# Exploring a minibinder against Fic

The target is the bacterial protein Fic (filamentation induced by cAMP).

Target sequence: MHLLNGIRGDNPDWYLWIKFFLECCERMTSKLIEKMKNAEQLAKECLSKCRLDTEKKVWMYTFQKTYCKVSDFDSSIGSTITVRKALNSLSDKGLLFVDKEVKRNRIYRNYDLLRILQN

Starting binder: SERLRREVREAVAIVESAQRAASSGRARSLFQEVIDYLRNAEPESQKVYLIVVGRFLAEVALHQ

Predicted starting complex, target first:
Amino acid sequence: MHLLNGIRGDNPDWYLWIKFFLECCERMTSKLIEKMKNAEQLAKECLSKCRLDTEKKVWMYTFQKTYCKVSDFDSSIGSTITVRKALNSLSDKGLLFVDKEVKRNRIYRNYDLLRILQN
Amino acid sequence: SERLRREVREAVAIVESAQRAASSGRARSLFQEVIDYLRNAEPESQKVYLIVVGRFLAEVALHQ
Repeated sequence: MHLLNGIRGDNPDWYLWIKFFLECCERMTSKLIEKMKNAEQLAKECLSKCRLDTEKKVWMYTFQKTYCKVSDFDSSIGSTITVRKALNSLSDKGLLFVDKEVKRNRIYRNYDLLRILQN
Repeated sequence: SERLRREVREAVAIVESAQRAASSGRARSLFQEVIDYLRNAEPESQKVYLIVVGRFLAEVALHQ
């Protein structure tokens, strides 16, 4: 997946957006820097709480896809059983959130990342 | 990896374009800080930064 595809369309008016940001550029850019720093710190938190390589790979995938299911993971990351165990381990550690009452097709959510991106 | 390097270059080019349009020296300095983070960070941090920059720019585009 190309991380920037959502903004690279053929819209010729894209540069008008830059012009309209001139008065607000400082505030918005400061917020962007804060989000970058906070997201980096959050990403590194797994390194202190997780020992398994699969847990680290699954954690980083939730930065690309913040709401995810076991079936979303490529087999190169791990088997379905291994990925499920990693998702549940991350949830038990407080890094991901899941509705424990849901038994099938559980959705795991990186709420801390969502909070960073929305603020 | 080659894909990561390409995406970093593309992200930097977009931020540089915004930097050139900025009317404030402070805004240009802050954009330079973003560029430096993108260029100089370890690969895993670069991946995180690309996500954040991409989301930021997508939100800007949605205000069209």

All structures and binding effects here are computed predictions, not experimental findings.

## 1. E10I and F56L

The binder's Glu10 has no steady contact, while its Phe56, in helix 3, rests against Fic's Met28 and Leu32. What would you predict for binding with E10I and F56L?

A large decline. Ile10 makes no lasting contact and Leu56 keeps both partners, but the binder shifts and its Val53 loses Fic's Met36. Leucine may fill this hydrophobic site less well, though its effect is not isolated.

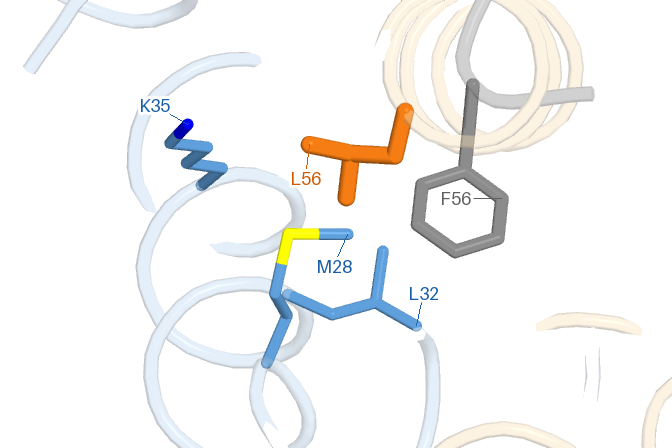
F56L beside Fic's Met28, Leu32 and Lys35, with the old side chain gray, the new one orange and target residues blue. These views use one predicted model apiece and draw its polar contacts as dashes; some don't hold up in repeat predictions, and the text doesn't count them.

## 2. S17Y and V60M

The binder's Ser17 has no stable partner, and its Val60 grazes Fic's Met28. Is the S17Y, V60M mutant predicted to bind more tightly?

No, more weakly. Tyr17 finds no partner, while Met60 reaches Fic's Phe21, Cys25 and Met28. The binder's Arg26 and Leu30 stop packing against Fic's Glu26, which may offset that gain.

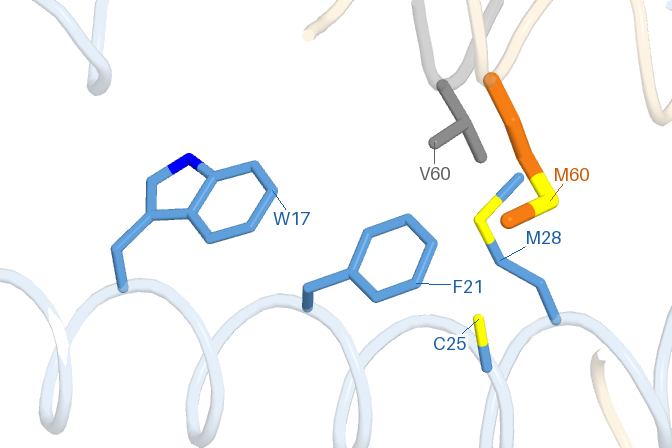
V60M with Fic's Phe21, Cys25 and Met28.

## 3. S23F, V60I and Q64F

The binder's loop residue Ser23 brushes Fic's Leu22, its Val60 brushes Met28, and its terminal Gln64 has no steady contact. With S23F, V60I and Q64F, which way would modelled binding move?

It stays about flat. Phe23 and Ile60 settle against those same partners, and Phe64 skims Fic's Phe21. Extra hydrophobic contact at this edge seems to add little.

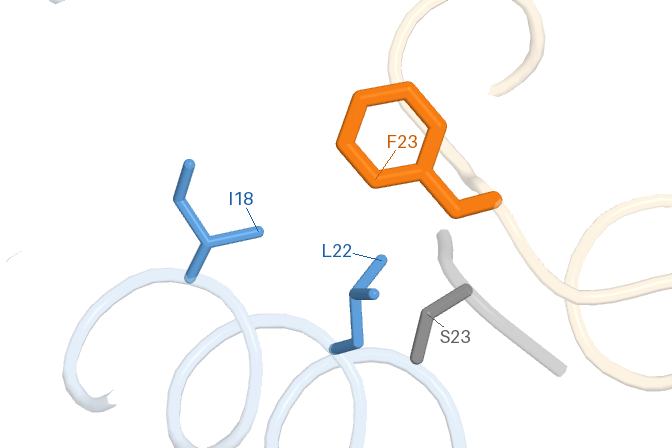
S23F near Fic's Ile18 and Leu22.

## 4. Y37R

Tyr37, in binder helix 2, lies against Fic's Met36 and Lys37 and hydrogen-bonds to the lysine. Is it true that Y37R leaves predicted binding unaffected?

No, it rises, and this mutant becomes the working design. Arg37 keeps the packing and forms a salt bridge with Fic's Glu40, which probably outweighs the nearby positive charge of Lys37. The binder also gains contacts with Fic's Ile18 and Leu22.

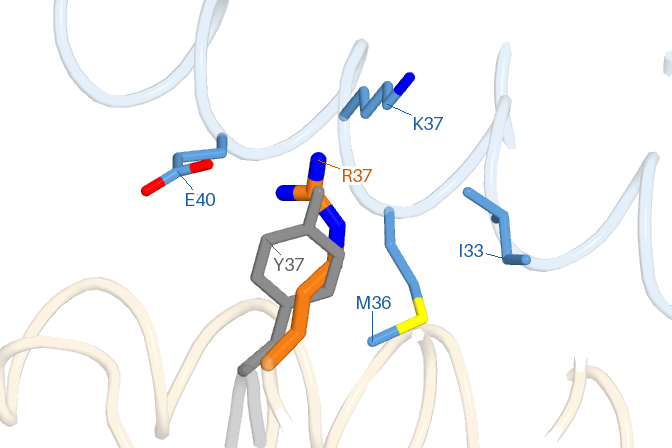
Y37R among Fic's Met36, Lys37 and Glu40.

## 5. I51R and A61K

In helix 3, the binder's Ile51 touches Fic's Phe63 and Gln64, and its Ala61 touches Ile18. Is any binding benefit expected from I51R and A61K?

No benefit, no harm. Arg51 hydrogen-bonds to Fic's Thr66 and Gln64 backbone and meets Leu117, while Lys61 has no steady partner. The binder shifts and loses packing at Fic's Ile18 and Leu22, so gains and losses may cancel.

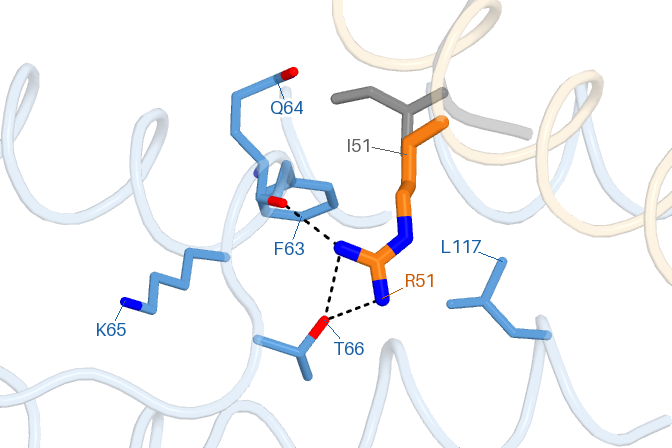
I51R with Fic's Phe63, Gln64, Thr66 and Leu117.

## 6. R26D, R37W and V60I

The binder's Arg26 and Arg37 form salt bridges with Fic's Glu26 and Glu40, respectively, and its Val60 now touches Ile18 and Phe21. Do R26D, R37W and V60I leave computed binding unchanged?

No, it goes down. In a shifted pose, Asp26 loses contact, Trp37 lies on Fic's Ile33, Met36 and Lys37, and Ile60 meets Phe21, Cys24 and Cys25. Losing both salt bridges is a plausible cause.

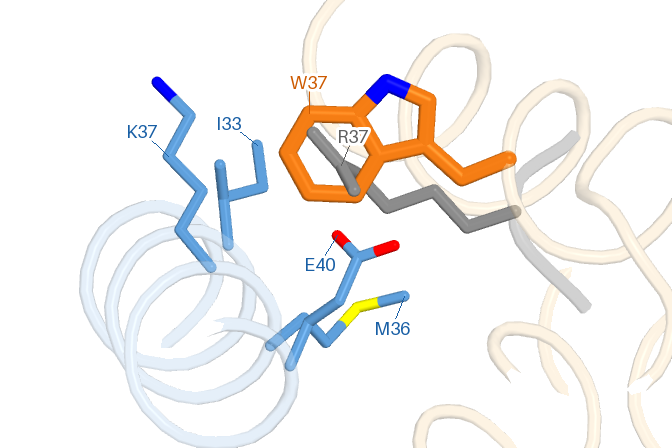
R37W beside Fic's Ile33, Met36, Lys37 and Glu40.

## 7. A27L, V34I and R37Y

Along helix 2, the binder's Ala27 grazes Fic's Glu26, its Val34 sits on Leu32, Ile33 and Met36, and its Arg37 pairs with Glu40. What would you predict for A27L, V34I and R37Y?

Essentially no change. The binder shifts, with Leu27 against Fic's Cys25, Glu26 and Thr29 and Ile34 keeping the valine's partners. Added packing may compensate for the salt bridge that Tyr37 cannot make.

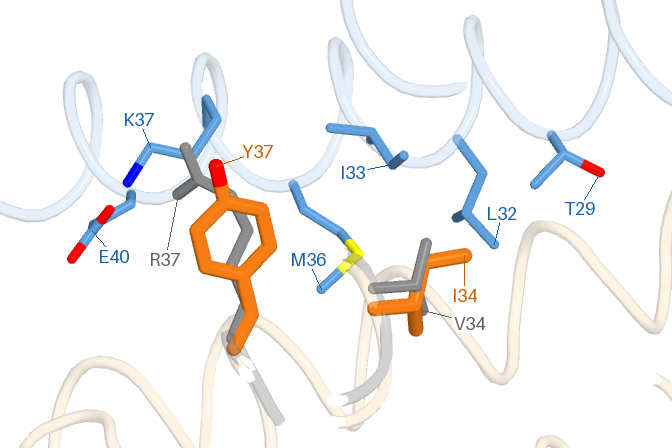
V34I and R37Y with Fic's Leu32, Ile33, Met36 and Glu40.

## 8. L38F and L57G

The binder's Leu38 just reaches Fic's Met36, and its Leu57 rests on Ile18. Should the L38F, L57G mutant bind more tightly than the working design in the model?

No, more weakly. Phe38 presses on Met36, but Gly57 loses contact and the pose moves, separating the binder's Val53 from Met36. Glycine may loosen helix 3, or the larger ring may crowd its neighbours.

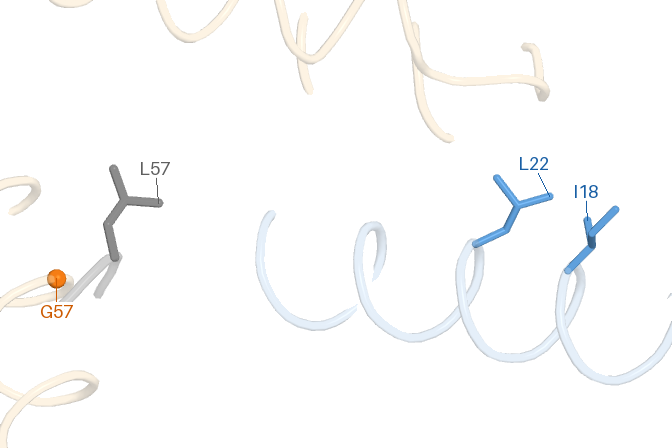
L57G near Fic's Ile18 and Leu22.

## 9. E44K, L57D and Q64N

The binder's Glu44 skims Fic's Met60, its Leu57 touches Ile18, and its Gln64 now lies on Trp17. If it acquired E44K, L57D and Q64N, where would predicted binding go?

Sharply downward. Asp57 and Asn64 lose their contacts, and Lys44 only brushes Fic's Leu47 and Met60. Aspartate suits both a helix and a hydrophobic surface poorly, and lysine may be repelled by Fic's own Lys44, but neither effect is isolated.

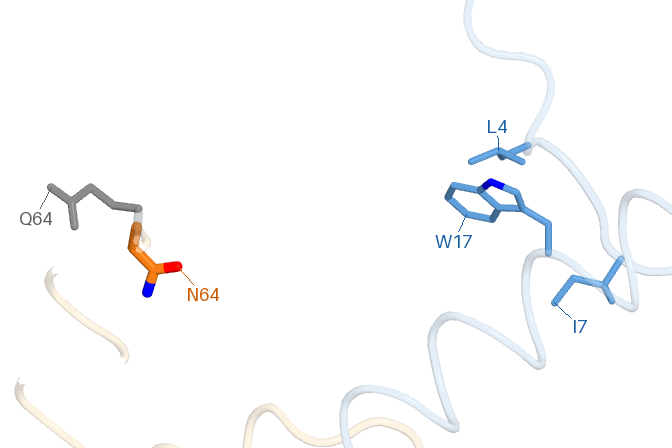
Q64N with Fic's Leu4, Ile7 and Trp17.

## 10. E44L, V53T and F56D

The binder's Glu44 grazes Fic's Met60, its Val53 contacts Met36, and its Phe56 covers Leu22, Met28 and Leu32. Is it true that E44L, V53T and F56D would leave modelled binding unaffected?

No, it drops steeply, and no reliable bound arrangement emerges. New contacts therefore cannot be described, but placing a charge and a hydroxyl against hydrophobic residues is a likely cause.

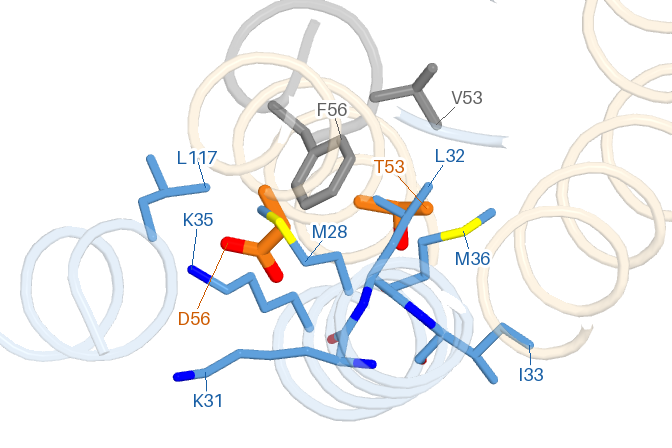
F56D and V53T, overlaid on the earlier design's pose, near Fic's Met28, Leu32 and Met36.

## 11. F31L, I51V and R55H

The binder's Phe31 touches Fic's Leu22 and Thr29, its Ile51 touches Phe63 and Gln64, and its Arg55 touches Leu117. Any predicted benefit from F31L, I51V and R55H?

Yes, and all three enter the working design. Leu31 keeps only Thr29, Val51 and His55 retain their predecessors' partners, and the binder loses its packing on Fic's Ile18. These contacts do not explain the gain.

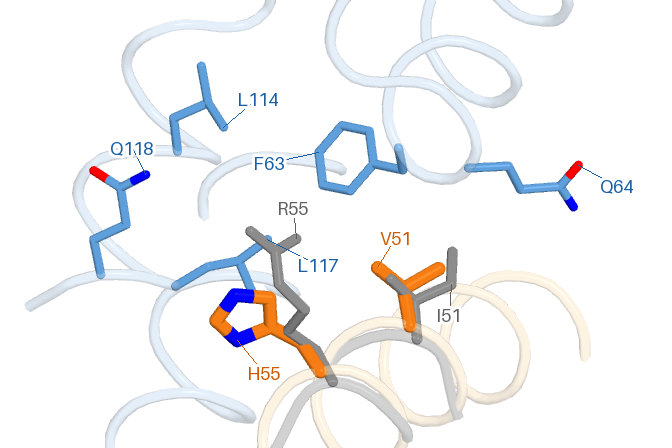
I51V and R55H with Fic's Phe63, Gln64 and Leu117.

## 12. E42D and E44V

The binder's loop residue Glu42 has no steady partner, and its Glu44, early in helix 3, only skims Fic's Met60. Do E42D and E44V leave predicted binding unchanged?

No, it goes up, and both are carried forward. Asp42 forms a salt bridge with Fic's Lys44, despite sitting near Glu40. Val44 nestles against Fic's Lys44, Leu47 and Met60, and the binder's Ser45 gains a hydrogen bond to that lysine. Charge pairing and hydrophobic packing may both contribute.

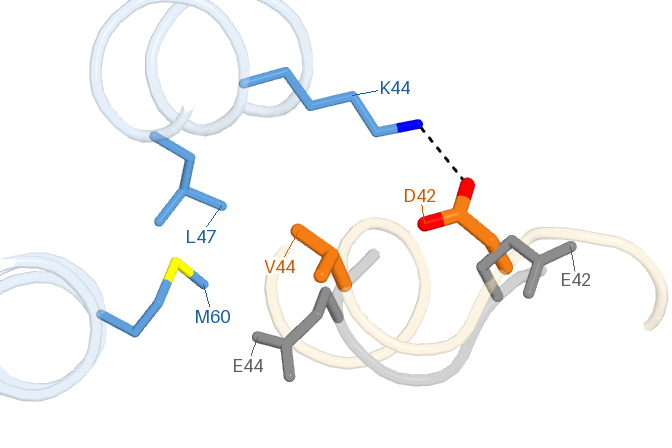
E44V and E42D beside Fic's Lys44, Leu47 and Met60.

## 13. Q64V

The binder's Gln64 now makes only glancing contact with Fic's Trp17. What would you predict for binding with Q64V?

Essentially no change. Val64 has no lasting contact, suggesting that the chain's tip contributes little in this design.

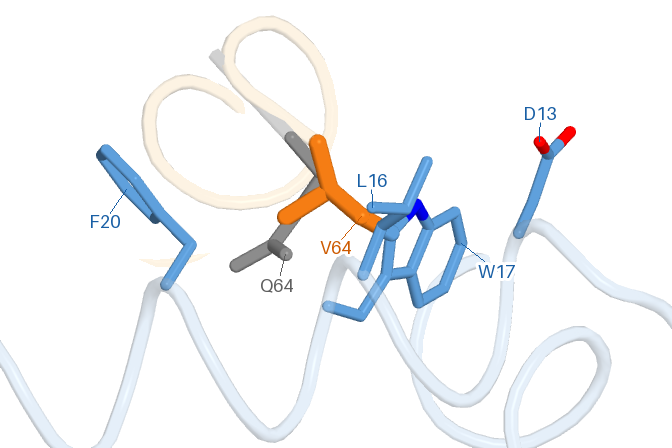
Q64V near Fic's Trp17 and Phe20, with the old binder overlaid on the new pose.

## 14. V52E

Val52, midway along binder helix 3, sits against Fic's Lys35, Met36 and Leu117. Is the V52E mutant expected to bind more tightly?

No, more weakly. Glu52 touches Fic's Lys35, Met36 and Ala39 but loses Leu117 and forms no salt bridge with the lysine. An unpaired charge in these largely hydrophobic surroundings is probably costly.

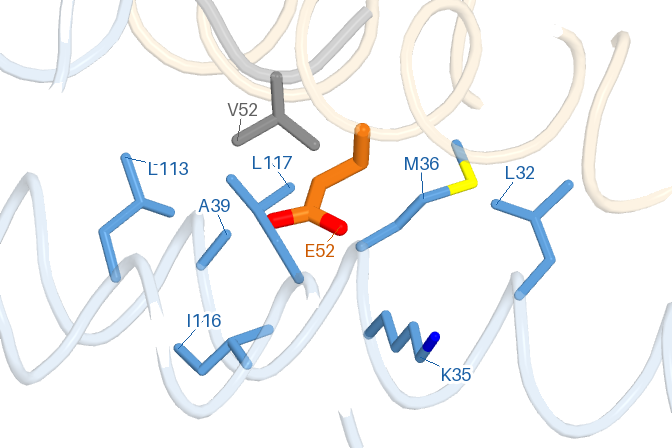
V52E among Fic's Lys35, Met36, Ala39 and Leu117.

## 15. L31M, V44I and Q64E

The binder's Leu31 meets Fic's Thr29, its Val44 meets Lys44, Leu47 and Met60, and its Gln64 brushes Trp17. With L31M, V44I and Q64E, which way would computed binding move?

It holds roughly level. Met31 trades Fic's Thr29 for Leu22, Ile44 keeps the valine's partners, and Glu64 has no steady contact. The two conservative substitutions appear to preserve comparable packing.

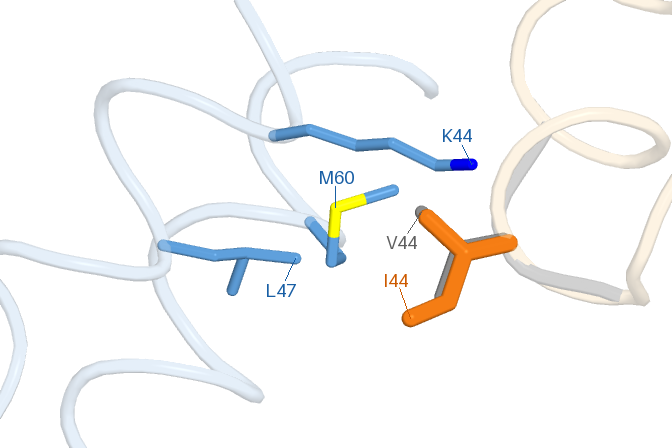
V44I with Fic's Lys44, Leu47 and Met60, the old binder overlaid on the new pose.

## 16. V48L

Val48, in binder helix 3, fits against Fic's Ala39 and Phe63. Is it true that V48L leaves predicted binding unaffected?

No, it falls sharply. Leu48 keeps Fic's Phe63 but exchanges Ala39 for Ala43 and Met60, and the binder's Asp42 and Val44 lose their hold on Fic's Lys44. The longer side chain probably wedges this end of the interface apart.

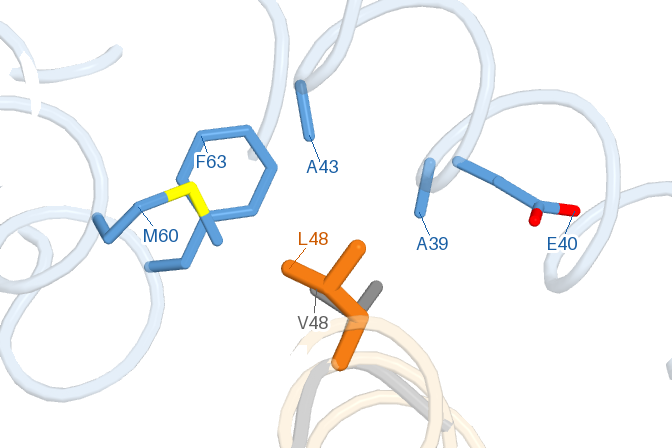
V48L near Fic's Ala39, Ala43, Met60 and Phe63, with the old binder overlaid on the new pose.

## 17. L31W, V48R and V60L

The binder's Leu31 touches Fic's Thr29, its Val48 sits on Ala39 and Phe63, and its Val60 grazes Met28. Any predicted benefit from L31W, V48R and V60L?

None; together they are a large liability. Trp31 adds Fic's Leu22, Leu60 reaches Phe21 and Leu22, and Arg48 pairs with Glu40 while touching Ala43 and Phe63. Yet the binder's Asp42 and Val44 again lose Fic's Lys44. The resemblance to V48L suggests crowding at position 48.

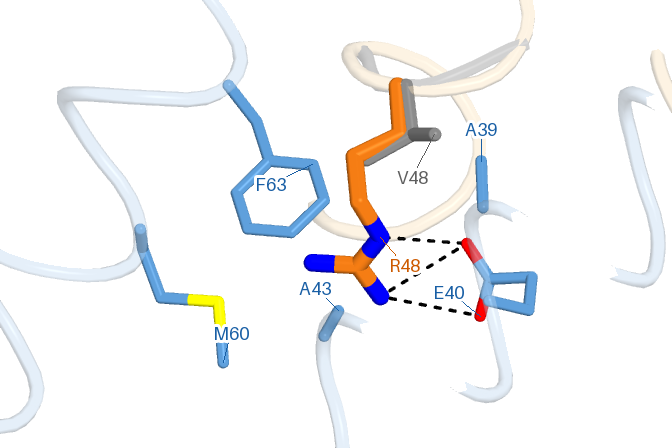
V48R near Fic's Ala39, Glu40, Ala43 and Phe63, with the old binder overlaid on the new pose.

## What does Fic want from a binder?

The best design is mutant 12, carrying F31L, Y37R, E42D, E44V, I51V and R55H. It is predicted to bind far better than the starting binder.

Final binder: SERLRREVREAVAIVESAQRAASSGRARSLLQEVIDRLRNADPVSQKVYLVVVGHFLAEVALHQ

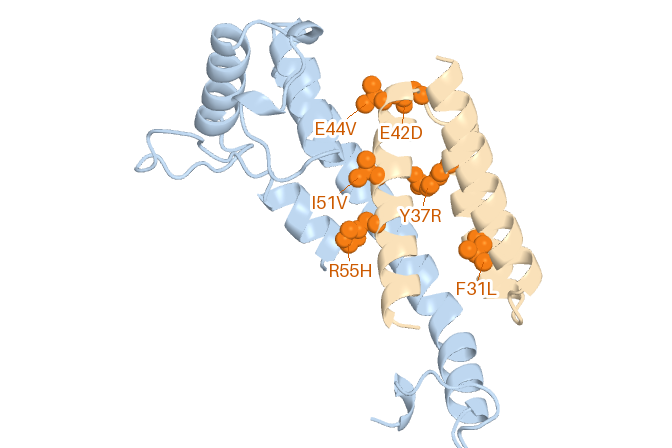
The final complex, with Fic pale blue, the binder pale orange and side chains that differ from the start as orange spheres.

The predictions favor a hydrophobic centre on binder helices 2 and 3. Leu30, Val34, Tyr49, Val52, Val53 and Phe56 cover the Fic surface around Met28, Leu32, Ile33 and Met36. Binder position 48 appears to need a compact side chain such as valine, while valine or isoleucine at 44 suits Fic's Leu47 and Met60. Leu31, Val51 and His55 are favored as a set.

Around this centre, the predictions favor complementary charges: the binder's Arg26 with Fic's Glu26, Arg37 with Glu40, and Asp42 with Lys44. The binder's Ser45 and Tyr49 add hydrogen bonds to Fic's Glu40.

They argue against extra bulk at binder position 48 and glutamate at 52. Replacing Phe56 or putting glycine or aspartate at 57 also looks risky, though those substitutions come only in combinations. Mutants with larger hydrophobic residues at 23, 60 or 64 bring no predicted gain.